The target is a helix-turn-helix transcriptional regulator from Erysipelotrichaceae, possibly a single domain of the full protein. The site of interest spans several helices and their connecting loops. The binder is a 120-residue nanobody, numbered sequentially along its chain.

Target sequence: MTTGQRLRDTRLKREKTLDEVAHAIGVTATSISKYESDRIKNIPQDKLQAISEFLDVSVSYLLGLDDPINASPIVLSIDEQLLIEEYRKLSELNKETIKILCERLVEVESVKDKIVQLHL

Starting nanobody: QVKLQQSGGGLVQPGGSLRLSCAASESVSSDSVMGWYRQAPGNQRELVATISSSGSPYYADSVKGRFTISRDNAKNTVYLQMNNLEPGDTAVYYCNLVDDGSPYEIYDYWGQGTQVTVSS

Here is the predicted structure of the unmutated complex.
């Protein structure tokens, strides 16, 4: 679903008209219709926040960013935070090198698991 | 490129009155909303009042009966008459124009802000 489709779905579930949403956030009903139909894809953050408050849904839901695990933020361990801080200091070339290395190591771990299964 | 030029504002005692004006540098479409928002230090910006091109006003509950919005489409100007001002009305007031005359874009313009201070 797009952001516009989520907006329309939410508005209809809350039994609100285009005019009611438009009044609540200071735009025209035509503006709401354009957001819902994806005619205008980039809803300004202040308008999106106001829509979220009026319709009682999260901005992250409207944007399609909700995690199936109840939209909990990813919690980083101390080790992970330190790793990210060092990563941010790297050149763009070295950042790409680290990304490639991580991909390769994950692939190796996957192959290792498959080899173990085959011996059973 | 529409510019919004605000005028009015200032320091007033409780119970006093001020009138804010905001003129658009160019003609606005018949499918537009003009209005006023305000932001006090440490708070989020809040909608105060809006008025459609047809003259339909909307007011936040906190200002109903004290503030009157009006619009002169020939001058592309919106006015906010603020009566019985209270210390809680102290904020920077921002003029806003949402112009929805284009089939593919919604134009959202903001004025520079004007300080309103209500102090005994």
């Amino acid at each position: 679903m797009t952001t516009g489709q989520r907006l329309r779905d939410t508005r209809l579930k809350r039994e609100k008209t285009l005019d009611e949403v438009a009044h609540a956030i200071g735009v025209t009903a035509t503006s709401i219709s354009k957001y819902e139909s994806d005619r205008i894809k980039n809803i300004p953050q202040d308008k999106l926040q106001a829509i979220s408050e009026f319709l009682d849904v999260s901005v992250s839901y409207l944007l399609g960013l909700d995690d199936p695990i109840n939209a909990s933020p990813i919690v980083l361990s101390i080790d992970e935070q330190l790793l990210i801080e060092e990563y941010r200091k790297l050149s763009e070339l070295n950042k790409e090198t680290i990304k490639i290395l991580c991909e390769r190591l994950v692939e190796v771990e996957s192959v290792k698991d498959k080899i173990v299964q085959l011996h059973l | 490129q529409v510019k919004l030029q605000q005028s009015g504002g200032g320091l007033v005692q409780p119970g006093g009155s001020l009138r804010l004006s905001c003129a658009a540098s160019e003609s606005v479409s018949s499918d537009s909303v003009m209005g006023w928002y305000r932001q006090a230090p440490g708070n989020q910006r809040e909608l105060v009042a809006t008025i459609s091109s047809s003259g339909s006003p909307y007011y936040a509950d906190s200002v109903k009966g004290r503030f009157t919005i009006s619009r002169d489409n020939a001058k592309n100007t919106v006015y906010l008459q603020m009566n019985n001002l209270e210390p809680g009305d102290t904020a920077v007031y921002y003029c806003n124009l949402v112009d929805d005359g284009s089939p593919y874009e919604i134009y959202d313009y903001w004025g520079q802000g004007t300080q309103v201070t209500v102090s005994s």

All structures and binding outcomes here come from computation, not experiment. Each candidate is built from and compared with the reference, the best design so far. The first reference is the starting nanobody, which has no reliably modelled pose.

## Candidate 1

Problem: What does P103->E in the binder's CDR3 do?

Solution: The predicted effect is positive. A credible pose emerges, with E103 lying against the target's loop residue R39 and forming a salt bridge that proline cannot make. This becomes the reference.

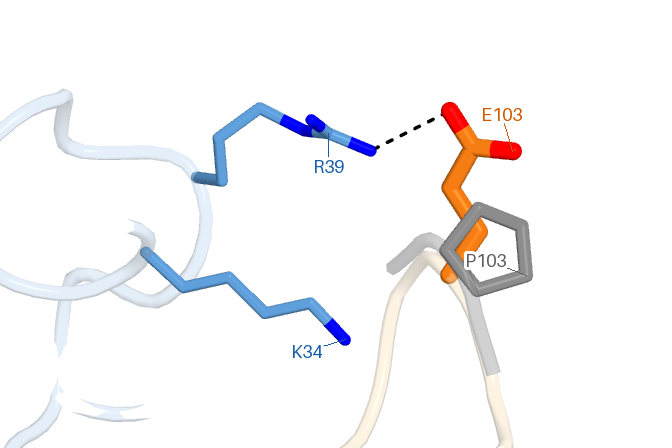
P103->E near target K34 and R39, with the old side chain gray, the new one orange and target residues blue. The close-ups each come from a single predicted structure, whose polar contacts are dashed; a bond that most other predictions lack is treated as absent in the text.

## Candidate 2

Problem: How does Y58->F in CDR2 fare with I106->P and D108->N in CDR3?

Solution: It comes out far behind in the prediction, with no dependable pose. In the reference, Y58 touches target H23 and A24, I106 nestles among S31, K34, Y35 and I40, and D108 pairs with K47. Proline constrains the backbone and asparagine lacks a charge, but their effects cannot be separated.

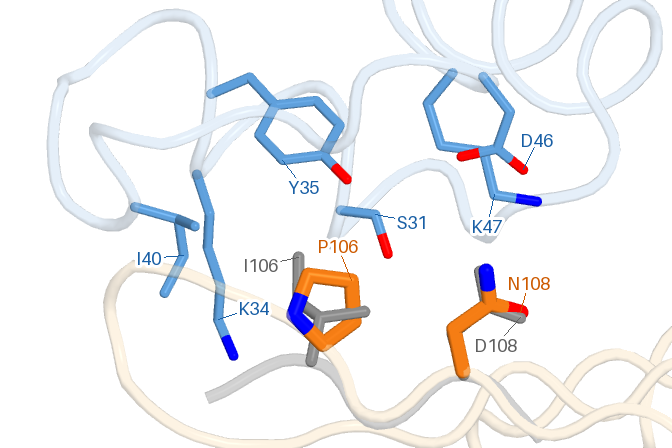
I106->P and D108->N overlaid on the reference pose, near target Y35, I40 and K47.

## Candidate 3

Problem: What follows from Y58->S, E103->Y and D108->K?

Solution: The trio is predicted to diminish binding sharply, and the pose becomes uncertain. It removes a packing ring and the acidic partners of target R39 and K47. Any of these losses could matter.

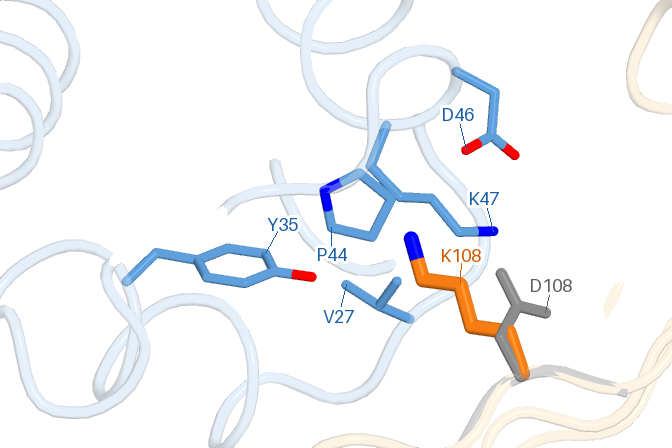
D108->K overlaid on the reference pose, near target D46 and K47.

## Candidate 4

Problem: What about S32->M in CDR1 with Y104->K and I106->V in CDR3?

Solution: The predicted effect is negative, and no trustworthy pose remains. Binder S32 and Y104 only graze target T28 and I40, respectively, in the reference. Shortening the well-packed I106 is a plausible but unproven cause.

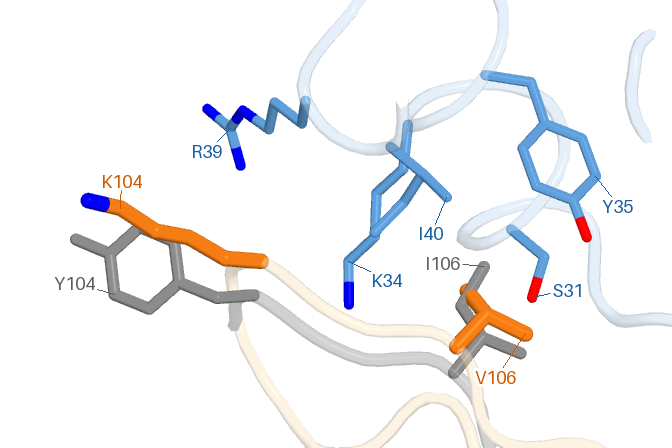
I106->V and Y104->K near target K34, Y35, R39 and I40.

## Candidate 5

Problem: How does V98->D in CDR3 change the prediction?

Solution: The candidate falls far behind, without a reliable pose. Binder V98 rests on V27 in a target loop. Aspartate is similar in size, but its charge probably suits this nonpolar contact poorly.

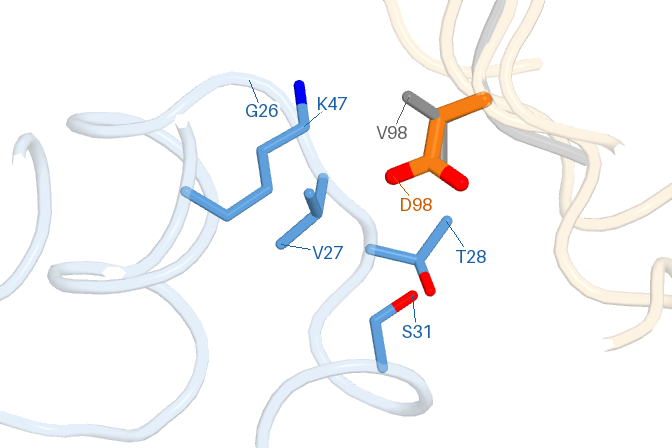
V98->D overlaid on the reference pose, near target G26, V27 and T28.

## Candidate 6

Problem: What does I106->K do alone?

Solution: It is predicted to diminish binding greatly, leaving the pose unresolved. Lysine likely fits badly where isoleucine meets target Y35 and I40, and it would bring positive charge close to K34.

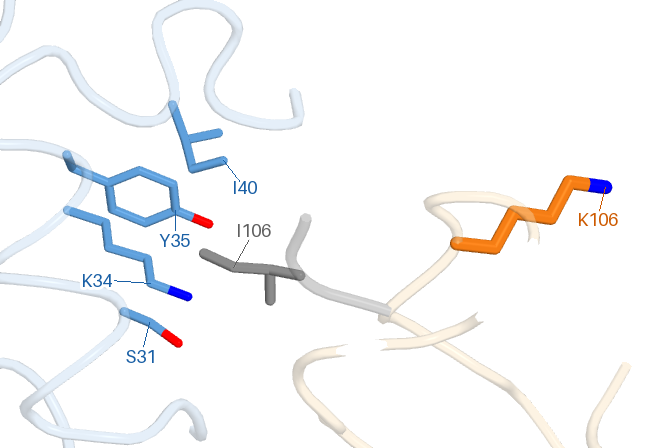
I106->K overlaid on the reference pose, near target S31, K34, Y35 and I40.

## Candidate 7

Problem: What does Y58->F do alone?

Solution: The predicted effect is neutral, so the reference stays. The ring still lies on target H23, though contact with A24 lapses. The hydroxyl seems dispensable, which points to the CDR3 mutations in candidate 2's decline.

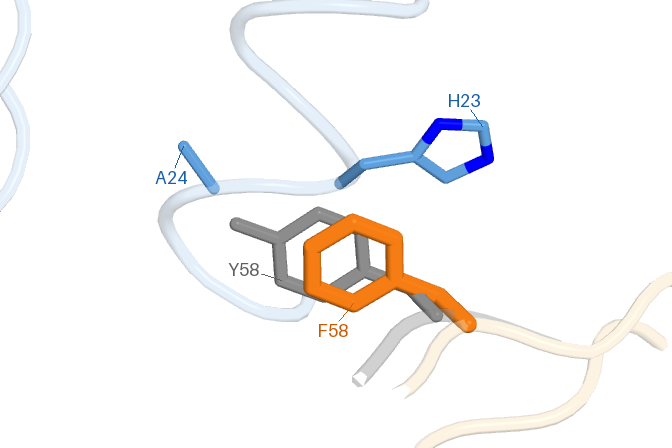
Y58->F beside target H23 and A24.

## Candidate 8

Problem: How does D100->Y in CDR3 fare?

Solution: It comes out far behind in the prediction, lacking a credible pose. Binder D100 hydrogen-bonds to target T28 and S31, touches T30 and forms a salt bridge with K34. A bulky, neutral ring probably cannot reproduce this compact polar network.

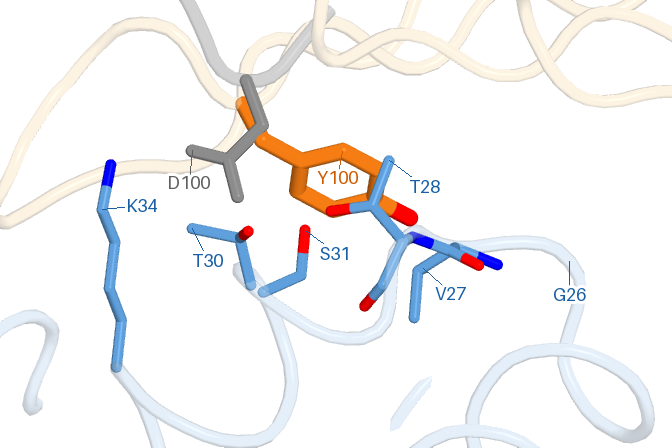
D100->Y overlaid on the reference pose, near target T28, T30, S31 and K34.

## Candidate 9

Problem: What is the effect of V28->I in CDR1?

Solution: Predicted binding is essentially unchanged, and the mutation is not kept. Neither side chain makes lasting contact with the target. A backbone hydrogen bond appears between binder E105 and target K34, without evident benefit.

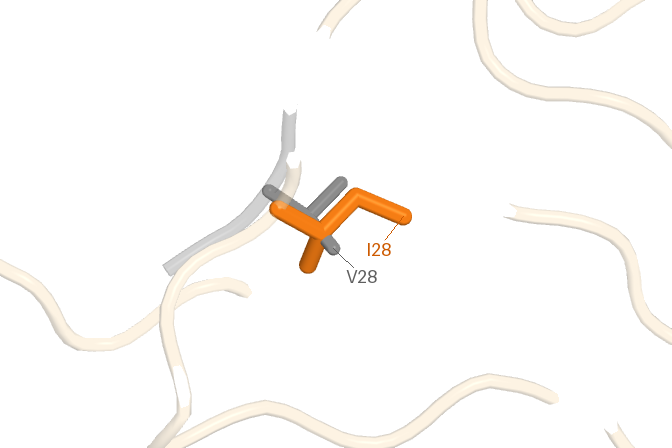
V28->I, with no target residue close enough to draw.

## Candidate 10

Problem: What happens with V33->A and M34->R in CDR1 plus S56->Q in CDR2?

Solution: Together they are predicted to boost binding greatly, and all three enter the reference. The smaller A33 sits on target G26 and V27, whereas valine touches V27 and T28. Q56 gains packing and a backbone hydrogen bond with H23. Position 34 makes no steady contact either way.

Elsewhere, binder Y37 meets target D46, Q44 hydrogen-bonds to Q45, and T50 bonds to the backbone of H23. Binder D31 loses its bond to T30, and D100 gives up some contact with S31 and K34. The nanobody seems to settle differently, but no single mutation can be credited.

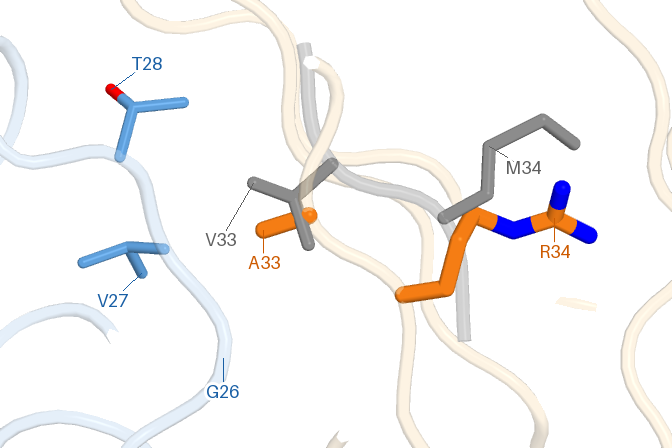
V33->A and M34->R, with target G26, V27 and T28.

## Candidate 11

Problem: How does E103->W in CDR3 compare?

Solution: The predicted effect is strongly negative, and the pose is no longer reliable. Tryptophan could stack against target R39 but cannot form glutamate's salt bridge, suggesting that charge matters here.

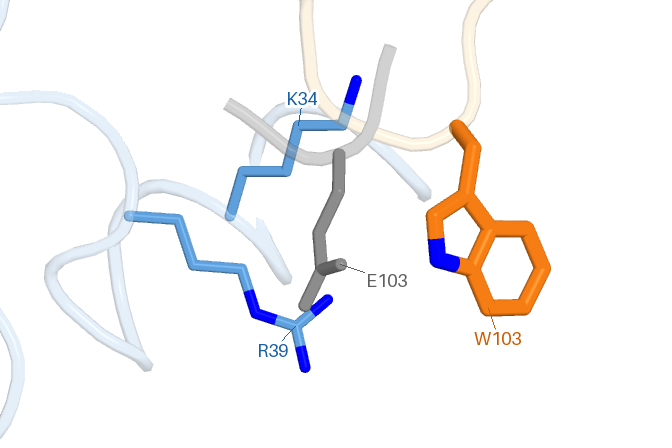
E103->W overlaid on the reference pose, near target K34 and R39.

## Candidate 12

Problem: What does V98->G in CDR3 do?

Solution: It is predicted to diminish binding steeply, with no settled pose. Glycine removes the side chain that covers target V27 and may loosen CDR3. Taken with the aspartate result, this argues for nonpolar bulk here.

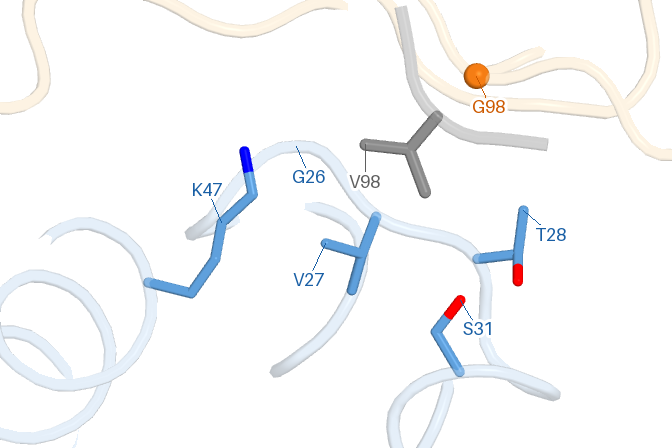
V98->G overlaid on the reference pose, near target G26, V27 and T28.

## Candidate 13

Problem: How do S52->D and P57->N in CDR2 combine with G101->R in CDR3?

Solution: They come out far behind in the prediction. D52 gains packing and a hydrogen bond with target H23, but positions 57 and 101 lose their light contacts with H23 and K34. Binder D100 gains a backbone bond to K34, while the binder-target pairs A33–G26, Y37–D46 and Q44–Q45 separate. Replacing proline and glycine may reshape the loops, though the cause is not isolated.

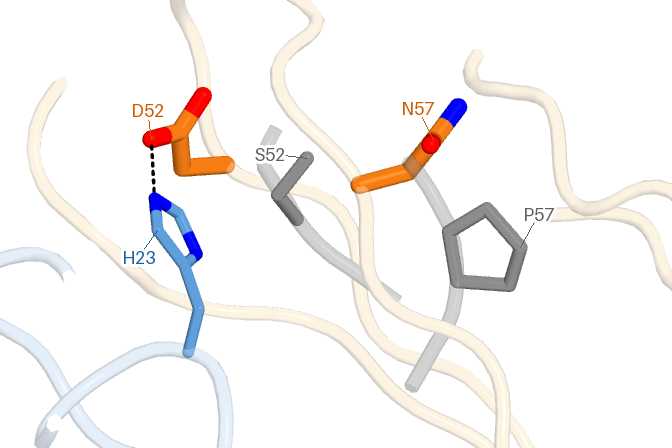
S52->D and P57->N near target H23.

## Candidate 14

Problem: What follows from I106->T in CDR3?

Solution: The predicted effect is strongly negative. Threonine keeps contact with target S31 but loses K34, Y35 and I40, and binder Q44 releases target Q45. It appears too short and polar to replace isoleucine.

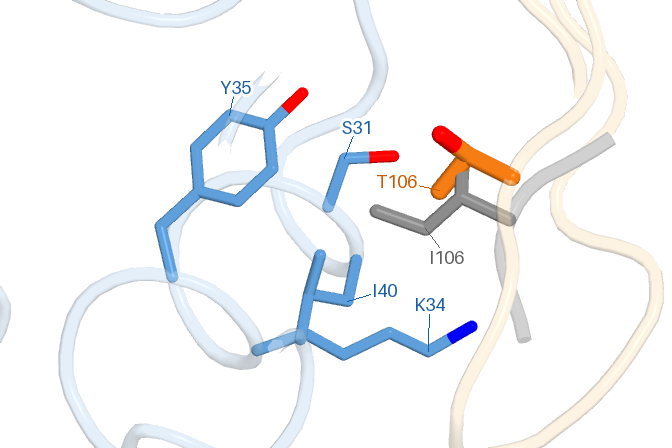
I106->T with target S31, K34, Y35 and I40.

## Candidate 15

Problem: How does N96->T, at the base of CDR3, fare?

Solution: The prediction puts it far behind, with no convincing pose. Binder N96 hydrogen-bonds to target K47. Threonine is also polar, but may be too short to reach.

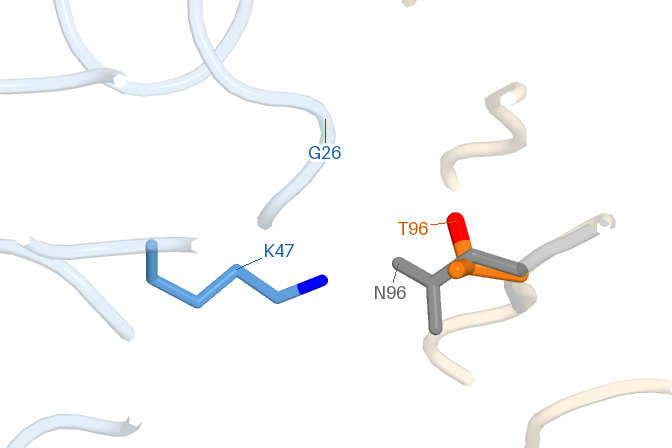
N96->T overlaid on the reference pose, near target G26 and K47.

## Candidate 16

Problem: What does Y58->E in CDR2 do?

Solution: It is predicted to diminish binding greatly. In the current reference, Y58 covers target H23, A24 and F54. Glutamate retains only H23, and binder Q44 loses its bond to Q45. This largely nonpolar patch probably prefers a ring to a charge.

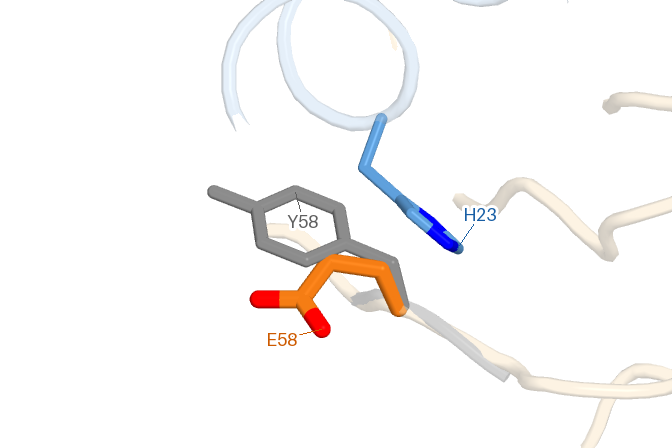
Y58->E near target H23, with the old binder overlaid on the new pose.

## Candidate 17

Problem: How does Y58->D compare with the reference?

Solution: It comes out far behind in the prediction. Aspartate also touches only target H23, supporting the case for a ring. Binder Y37 and L47 gain contacts with target K47 and I25, but Q44 loses Q45 and T50 leaves I25. Even moving binder D108 away from the like-charged D46 does not compensate.

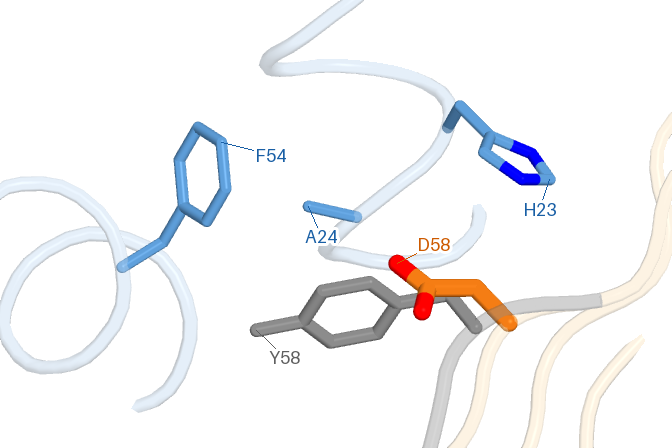
Y58->D with target H23, A24 and F54.

## Candidate 18

Problem: What results from D31->E in CDR1, Q56->A in CDR2 and Y104->R in CDR3?

Solution: The predicted effect is strongly negative. Position 31 still only brushes target T28, and A56 keeps the backbone bond to H23 but loses its packing. R104 merely skims R39 and I40, whereas tyrosine rests on R39. Binder E103 also stops packing on R39, and Q44 releases Q45. Repulsion between the arginines may contribute, but it is not tested alone.

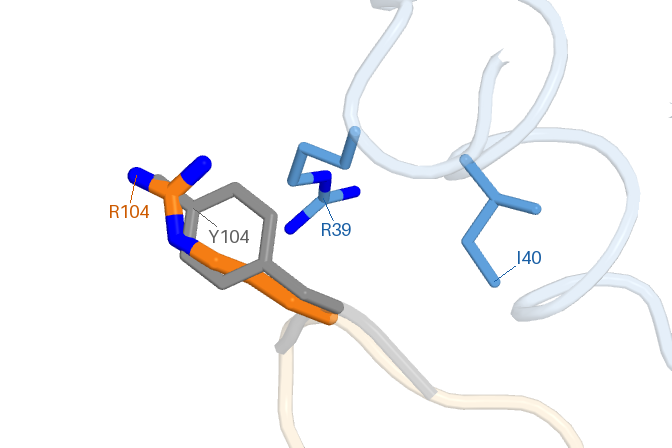
Y104->R near target R39 and I40.

## Candidate 19

Problem: What does S52->H in CDR2 do?

Solution: It is predicted to boost binding and becomes the reference. Serine only grazes target H23, while histidine lies against both D19 and H23 and hydrogen-bonds to D19. Its longer reach along this helix apparently outweighs the loss of binder D100's bond to S31.

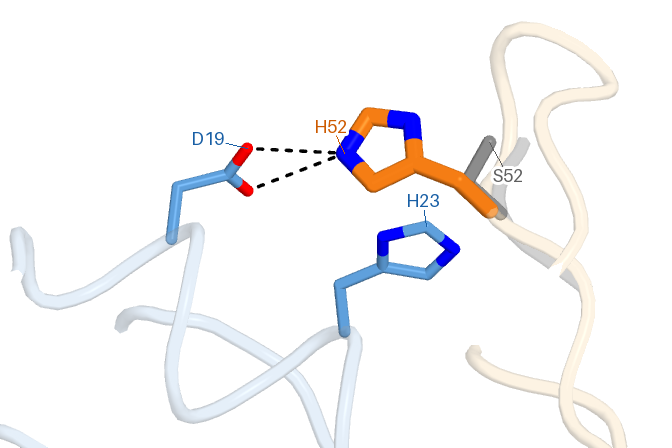
S52->H beside target D19 and H23.

## What the target favors

Candidate 19 is the best design overall, carrying V33->A, M34->R, H52 in place of serine, S56->Q and P103->E. It comes out far ahead of the start in the prediction, with a confidently modelled interface.

Final nanobody: QVKLQQSGGGLVQPGGSLRLSCAASESVSSDSARGWYRQAPGNQRELVATIHSSGQPYYADSVKGRFTISRDNAKNTVYLQMNNLEPGDTAVYYCNLVDDGSEYEIYDYWGQGTQVTVSS

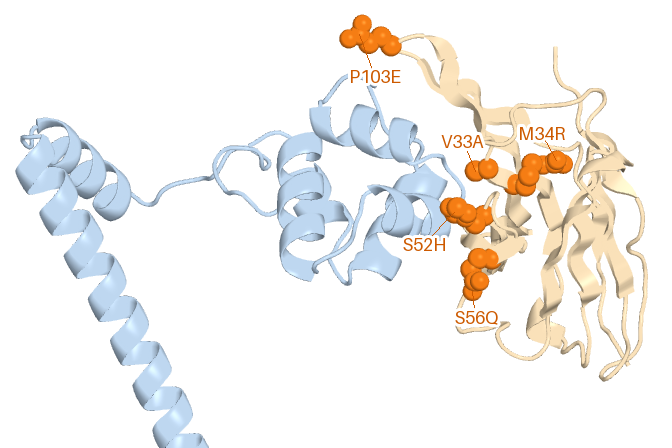
The final complex, with the target pale blue, the binder pale orange and side chains that differ from the start as orange spheres.

In CDR3, the predictions favor acidic E103 against target R39, nonpolar V98 on V27, and a full-sized hydrophobic I106 against Y35 and I40. They also favor compact, polar D100 by T28 and the amide of N96 at K47. Binder D108 pairs with K47 too, although it sits near D46 and is never mutated alone.

In CDR2, they favor an aromatic ring at 58 over the target's H23, A24 and F54, and histidine at 52 reaching D19. Binder A33, R34 and Q56 are supported only as a set, while framework residues Y37, Q44 and W110 add contacts at target Q45 and D46.

The changes to avoid, according to the predictions, are acids at binder 58 or 98, glycine at 98, lysine at 106, threonine at 96 or 106, and large aromatic rings at 100 or 103.